# Mutational analysis of a minibinder against an Actinomycetota Nudix protein

The target is a Nudix hydrolase domain-containing protein from Actinomycetota.

Target sequence: MWSGAVADASDDSHPIIERTEEFEGRVWSVVRDRVGFGHHEATRDVIIHPGAVAIIAVDDEDRILLIRQYRHPVAMYMFEPPAGLLDATGELPLETARRELAEEAGVRASQWNVLVDLFNSPGGSSEAIRVFLARGLESLPGGRPHTGEAEEAHLPQAWVPLAEAVDLVLHGRVGSPSAVAGILALAALPTRNEGDLRPANDPWNARAWLEANSRVRRV

Starting binder sequence: SDIIIQLDADDPEWKDFIRDILGLSVSDETIERVYALVEELSEDSPYQVITVDLDDGSIDSDD

The predicted pose of the binder on its target:
């Protein structure tokens, strides 16, 4: 009889008996694991990923930033929050998030919280994503792109009211995991008491577990 | 409420971007007016910032 709380749980009862690296890509690797299941074994092919952060940046008018990006694995243009891989040595997730927001949007934020954490595709990939909430936005020197002298802002982007962003998700127009999770988590905050937001340095136990268990790609 | 759109009109996909972001919220007539404005403004620069009011469909551009 199931008597526990409903919560994801780490597990160390299924050992990796043998691991073979089948492919080493630029960002991630593919391994083939022979995995113990009591008195039998199974094979699992796993994308070993470095992990990522994404940023739901909210301006003073409750608009969020979405960037339109071509995603070759699905052959689609997708609307996504600013994001970055956790592949830089010595950079903490919040540091990566701040840098990516500045680089992709030309802004900085004075208030940071963890909004939601997710596993992007746990049936095949170790990718864990921390989605930050960033408020108190201020334009950096050099601001938005202007005439032909713009330097870094070539991808299309839009600042979209939260209600409109929710409608885009619910109508199947926005499907990127970090966008869906971040938009809907932000929209849920008024009914959940915003005073309970997680601090920006909240422990990320899922990633610590992955790091300790050979599930984080190191460059 | 407003959507602020930043785009590069030299990107051949910029019209699709506009329709994808606005198509649920404004009329086709408003979208066509956005296209016309971007094309006019892009004679001097391809980098444009357009604000679209979702309630009445009014369009403003950054100077």
């Amino acid at each position: 009889m199931w008597s526990g709380a409903v919560a994801d749980a780490s597990d160390d009862s299924h050992p990796i008996i043998e691991r073979t690296e089948e492919f080493e890509g630029r960002v991630w690797s593919v391994v083939r694991d022979r995995v113990g299941f009591g008195h039998h074994e199974a094979t699992r092919d796993v994308i070993i990923h470095p992990g990522a952060v994404a940023i739901i940046a909210v301006d003073d008018e409750d608009r969020i930033l979405l960037i339109r990006q071509y995603r070759h694995p699905v052959a689609m243009y997708m609307f996504e929050p600013p994001a970055g891989l956790l592949d830089a040595t010595g950079e903490l997730p919040l540091e990566t998030a701040r840098r990516e927001l500045a680089e992709e949007a030309g802004v900085r934020a004075s208030q940071w919280n963890v909004l939601v954490d997710l596993f992007n595709s746990p049936g095949g990939s170790s990718e864990a994503i921390r989605v930050f909430l960033a408020r108190g936005l201020e334009s950096l020197p050099g601001g938005r792109p202007h005439t032909g002298e713009a330097e870094e802002a070539h991808l299309p982007q839009a600042w979209v009211p939260l209600a409109e962003a929710v409608d885009l998700v619910l109508h199947g127009r926005v499907g990127s995991p970090s966008a869906v999770a971040g938009i809907l988590a932000l929209a849920a905050l008024p009914t959940r008491n915003e005073g309970d937001l997680r601090p920006a340095n909240d422990p990320w136990n899922a990633r610590a577990w992955l790091e300790a268990n050979s599930r984080v790609r190191r460059v | 409420s407003d959507i602020i759109i930043q785009l590069d009109a030299d990107d051949p996909e910029w019209k699709d971007f506009i329709r994808d972001i606005l198509g649920l919220s404004v009329s086709d007539e408003t979208i066509e007016r956005v296209y016309a404005l971007v094309e006019e403004l892009s004679e001097d620069s391809p980098y444009q910032v357009i604000t679209v009011d979702l309630d009445d469909g009014s369009i403003d551009s950054d100077d």

All structures and binding effects are computed rather than measured, and may be mistaken.

## 1. I4M+D20A+S25V+Y47L

The binder is modified through I4M+D20A+S25V+Y47L, and its predicted affinity falls. Binder Ala20 loses the salt bridge to target Arg68, while binder Val25 and Leu47 give up hydrogen bonds to target Glu164 and His154, respectively. Binder Met4 stays paired with target Trp159 but leaves Arg63. The lost polar contacts are a plausible cause, though no mutation is isolated. The starting design remains the template, the best design so far and the basis of each new variant.

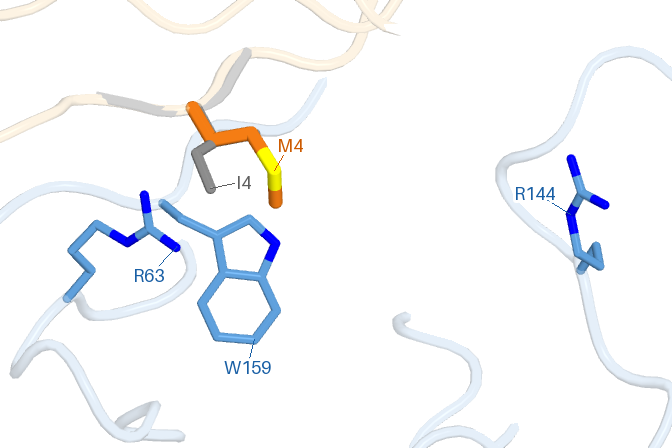
I4M near target Arg63, Arg144 and Trp159, with the old side chain gray, the new one orange and target residues blue. These views use one predicted model apiece and draw its polar contacts as dashes; the description keeps to bonds found in a majority of the models.

## 2. I21W

With I21W on the binder, predicted binding drops far below that of the template. Ile21, in the binder's first helix, rests against target Phe79, Ala158 and Val160. With tryptophan there, the binder cannot be placed reliably, which suggests that the indole is too bulky for this hydrophobic patch. Ile21 is kept.

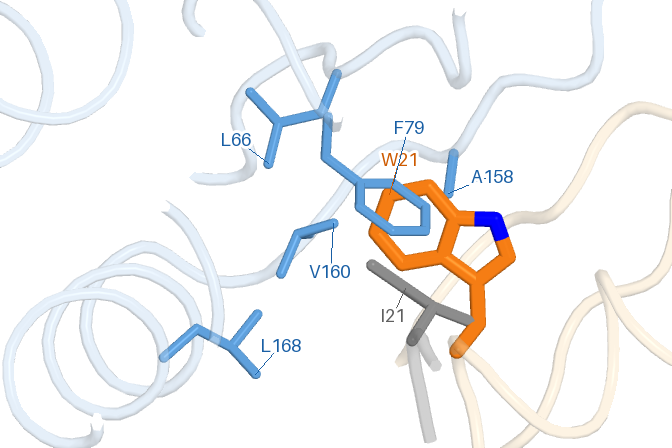
I21W among target Leu66, Phe79, Ala158, Val160 and Leu168.

## 3. E13Q

Swapped into the template, E13Q boosts predicted binding. Glu13, in a binder loop, lies against target Tyr77. Glutamine preserves that contact and adds a hydrogen bond to target Arg68. The neutral amide may sit better here than a carboxylate, which is costlier to withdraw from water. This variant becomes the template.

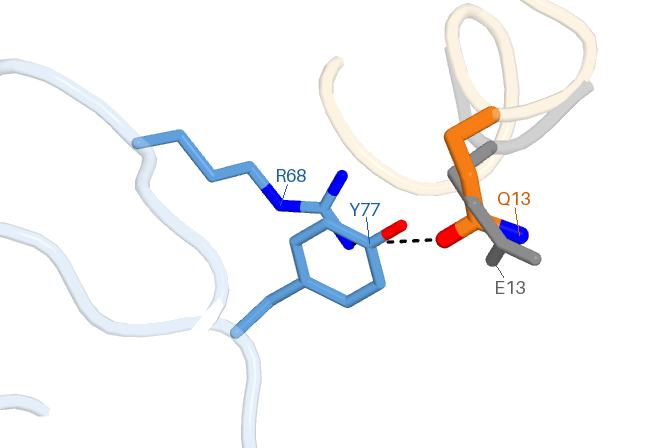
E13Q beside target Arg68 and Tyr77.

## 4. Q13N

The binder is altered through Q13N, and its computed affinity holds steady. Although shorter by a methylene, asparagine still hydrogen-bonds to target Arg68 and touches Tyr77, so the amide appears to matter more than its reach. The template retains Gln13.

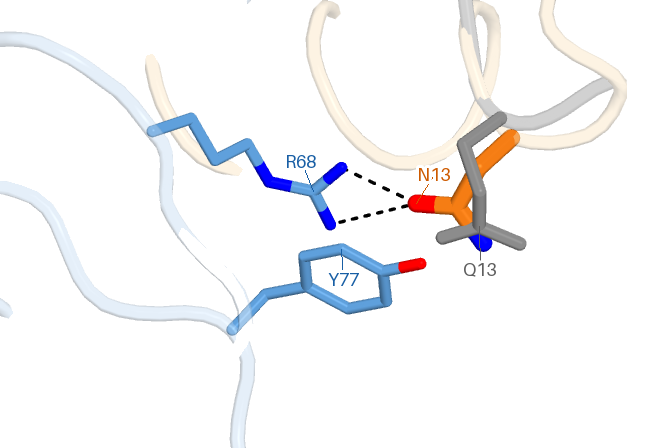
Q13N beside target Arg68 and Tyr77.

## 5. I3K+I21V+S45D+L54S

With I3K+I21V+S45D+L54S on the binder, predicted binding is sharply down, and no reliable complex emerges. In the template, binder Ile3 grazes the target strand around Ala158, binder Ile21 occupies the hydrophobic patch, and binder Leu54 meets target Glu164. Binder Ser45 has no lasting contact. Shrinking nonpolar side chains or making them polar could disturb either the interface or the binder's fold, but the responsible mutation is unknown. None is adopted.

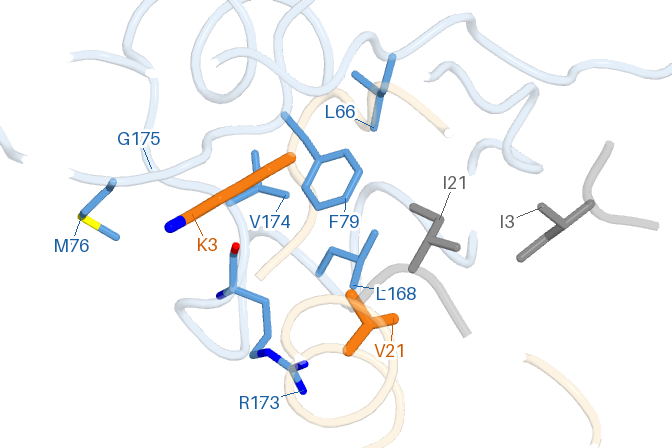
I21V and I3K, with the variant laid onto the template's pose, and target residues including Leu66, Phe79, Leu168 and Arg173.

## 6. S1G+D2S+D8Y+S25F

Introduced into the template, S1G+D2S+D8Y+S25F strengthens predicted binding. Where binder Asp8 has no steady partner, Tyr8 lies against target Pro145, His146 and His154 and hydrogen-bonds to the backbone of Pro145 and His146. Binder Phe25 trades serine's hydrogen bond to target Glu164 for packing along the target helix at Glu164, Asp167 and Leu168, and binder Leu24 also reaches Asp167.

At the binder's N-terminus, Ser2 gains a backbone hydrogen bond to target Arg63, while Gly1 largely releases target Pro161. The aromatic rings plausibly help by burying more surface, but the credit cannot be divided. All four mutations enter the template.

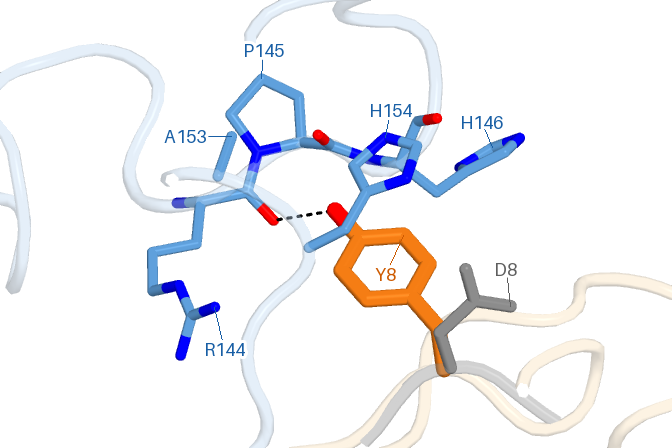
D8Y near target Arg144, Pro145, His146, Ala153 and His154.

## 7. I4V+Q6E

The binder's first strand is modified through I4V+Q6E, and predicted affinity stays about level. Like isoleucine, binder Val4 touches target Arg63 and Trp159 and pairs with the Trp159 backbone. Binder Glu6 keeps its backbone pairing with target Gln157, but exchanges a hydrogen bond to Trp159 for another to Gln157 and a salt bridge to target Arg144. These gains and losses may offset each other. The template is unchanged.

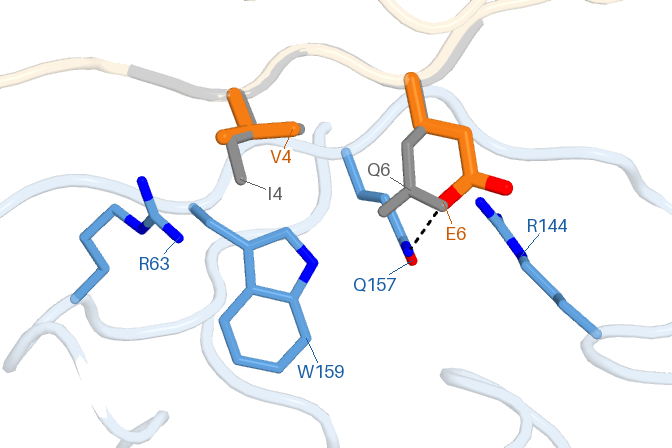
I4V and Q6E with target Arg63, Arg144, Gln157 and Trp159.

## 8. D20F

With D20F on the binder, modelled binding is down relative to the template. Asp20, in the binder's first helix, forms a salt bridge with target Arg68 and leans on Phe79. Phenylalanine keeps the Phe79 contact and adds packing and a backbone hydrogen bond to target Arg173, while binder Asp11 takes up a bridge to Arg68. These replacements apparently do not repay the loss of the original ion pair, and Asp20 stays.

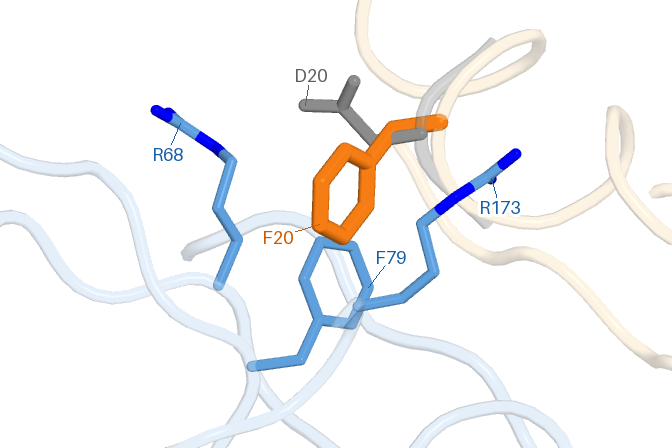
D20F among target Arg68, Phe79 and Arg173.

## 9. I5L+L24F

Placed in the template, I5L+L24F improves predicted binding. Binder position 5 only brushes target Gln157 and Ala158 with either side chain. Binder Phe24 retains leucine's contacts with target Leu168 and His171 and reaches Arg173, while both it and binder Phe25 leave target Asp167. A flat ring may suit the planar histidine and arginine groups, although Leu5 could also contribute through the binder's own packing. Both mutations are carried forward.

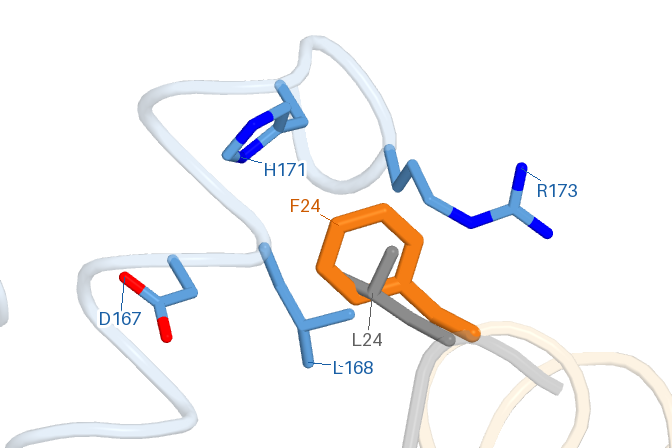
L24F near target Asp167, Leu168, His171 and Arg173.

## 10. S2D+F17Q+I21M+F25Y

The binder is changed through S2D+F17Q+I21M+F25Y, and its predicted affinity falls steeply. Binder Phe17 spans target Arg68, Phe79, Pro156, Gln157 and Ala158, whereas glutamine keeps only Arg68 and Pro156. Binder Met21 loses target Val160, binder Asp2 loses the hydrogen bond to target Arg63, and binder Gln13 disengages from target Arg68 and Tyr77. Binder Tyr25 does add a hydrogen bond to the backbone of target Glu164. Thinner hydrophobic packing is a likely cause, though no mutation is isolated. The variant is discarded.

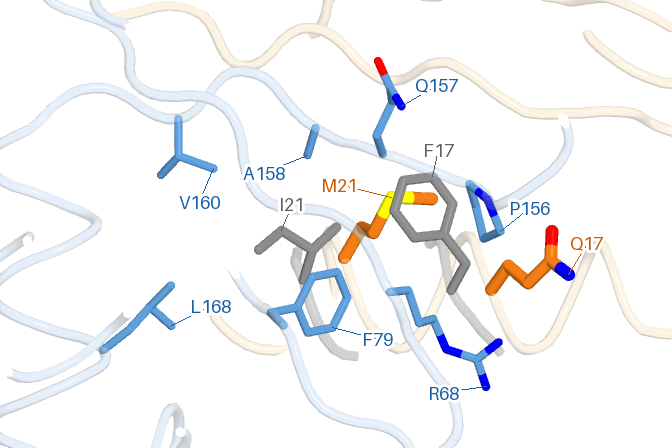
F17Q and I21M with target residues including Arg68, Phe79, Pro156, Ala158 and Val160.

## 11. I4V

Swapped into the template alone, I4V does not appreciably alter predicted binding. Valine reproduces isoleucine's contacts with target Arg63 and Trp159, including the backbone hydrogen bond. Both residues are β-branched and suit a strand, which may explain their equivalence. Ile4 remains.

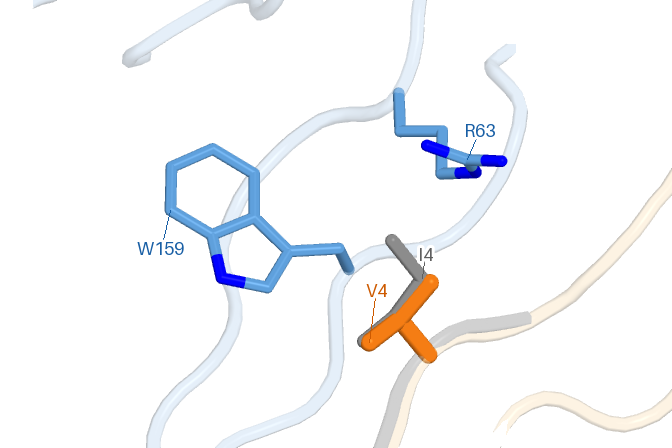
I4V beside target Arg63 and Trp159.

## 12. L7Q+D16I

With L7Q+D16I on the binder, computed binding is down. Binder Gln7 sits more closely against target Pro156 than leucine does, and binder position 16 stays marginal to target Arg68. Elsewhere, binder Gln6 gains packing with target Gln157 and binder Phe17 loses target Ala158. These small shifts do not clearly explain the decline. Neither mutation is kept.

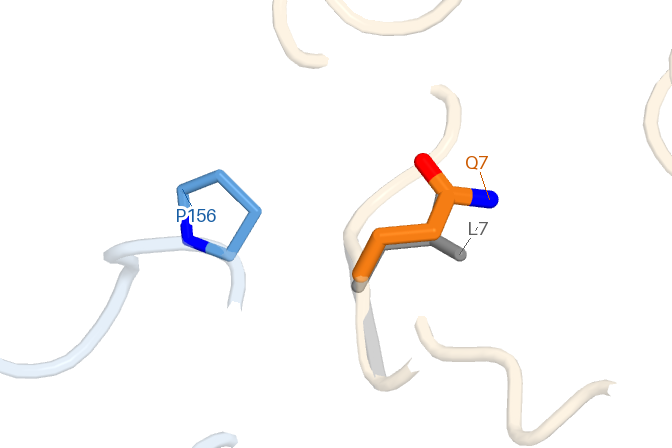
L7Q next to target Pro156.

## 13. Q6E+I21A

The binder is modified through Q6E+I21A, and its expected affinity holds steady. Binder Glu6 again bridges to target Arg144. Binder Ala21 keeps target Phe79 but no longer reaches Ala158 or Val160, and binder Leu5 replaces Phe17 against target Ala158. Position 21 thus appears to tolerate a small side chain, although the new salt bridge could be masking a cost. The template stands.

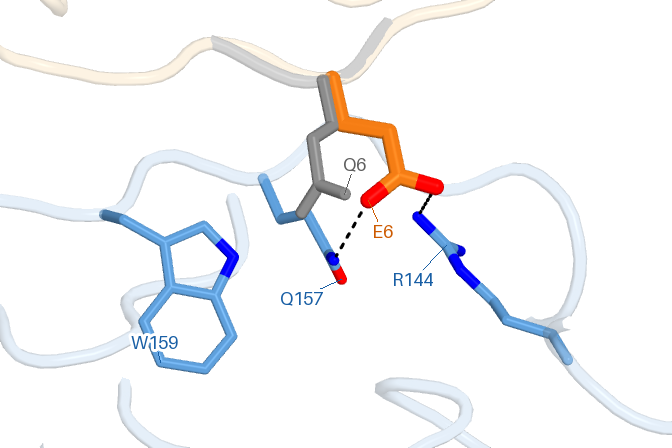
Q6E with target Arg144, Gln157 and Trp159.

## 14. L5V+Y8R+F17Y+D20L

With L5V+Y8R+F17Y+D20L on the binder, predicted binding is far below that of the template. Binder Tyr17 loses target Phe79, Gln157 and Ala158, and binder Leu20 cannot form the salt bridge to target Arg68. Binder Gln13 and Ile21 slip from target Tyr77 and Val160, respectively. Binder Val5 remains peripheral, while binder Arg8 gains a salt bridge to target Glu151 and binder Ser2 a hydrogen bond to target Arg63. Disruption around target Arg68 and Phe79 probably outweighs these gains, but each mutation's share is unresolved. The variant is set aside.

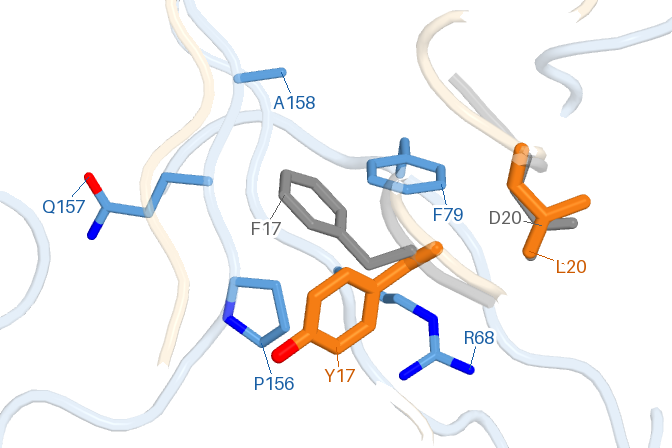
F17Y and D20L with target Arg68, Phe79, Pro156, Gln157 and Ala158.

## 15. Q6E

Introduced into the template by itself, Q6E leaves predicted binding about the same. Glutamate gains the salt bridge to target Arg144 and closer contact with Gln157, but forfeits glutamine's hydrogen bond to target Trp159. This even trade suggests that it conceals no large penalty from I21A in variant 13. Gln6 is retained.

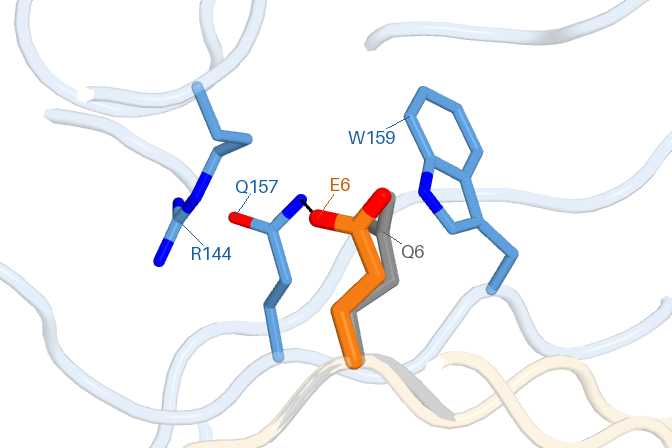
Q6E near target Arg144, Gln157 and Trp159.

## 16. D16A

The binder is altered through D16A, and its predicted affinity is essentially unchanged. Aspartate and alanine alike make only glancing contact with target Arg68, so this charge seems dispensable. The decline in variant 12 therefore more likely reflects binder Gln7 or Ile16 than the missing carboxylate. The template keeps Asp16.

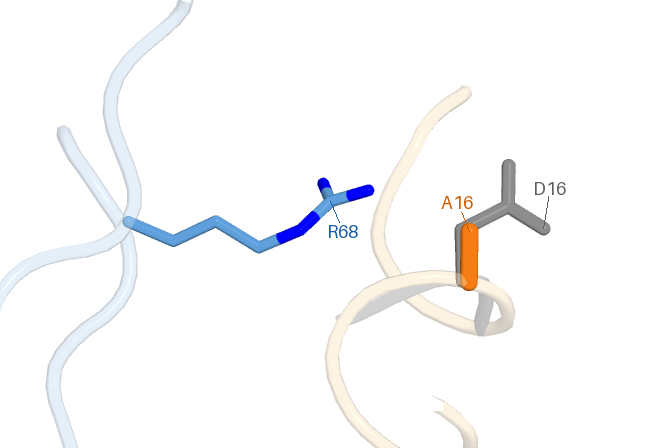
D16A next to target Arg68.

## The final design and the target's preferences

The best design is variant 9, which carries S1G+D2S+I5L+D8Y+E13Q+L24F+S25F. It is predicted to bind far better than the starting design, with a confidently modelled interface.

Final binder sequence: GSIILQLYADDPQWKDFIRDILGFFVSDETIERVYALVEELSEDSPYQVITVDLDDGSIDSDD

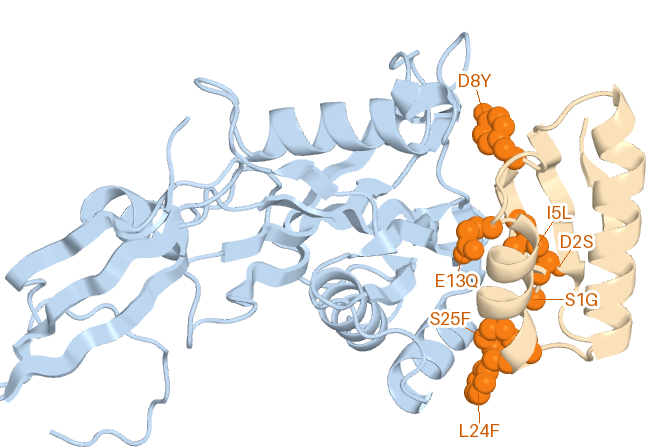
The final complex, with the target pale blue, the binder pale orange and side chains that differ from the start as orange spheres.

The predictions favor a binder helix that covers target Phe79, Ala158 and Val160 with nonpolar side chains while offering polar partners to target Arg68. Binder Phe17 and Ile21 supply the cover, with alanine apparently tolerated at 21. The clearest evidence from single mutations supports the polar partners, an amide at binder position 13 and aspartate at 20. Aromatic residues also appear favorable at binder positions 24 and 25, against the target helix around Leu168, and at 8, against target His154, although each arrives with other mutations.

The modelled interface also relies on backbone pairing of binder positions 4 and 6 with target Trp159 and Gln157. Isoleucine or valine serves at 4, and glutamine or glutamate at 6.

The predictions disfavor tryptophan at binder position 21 and nonpolar replacements for Asp20. Evidence from combined mutations also cautions against making position 17 more polar or placing polar residues at 3, 7 and 54. An added salt bridge does not by itself ensure higher predicted affinity.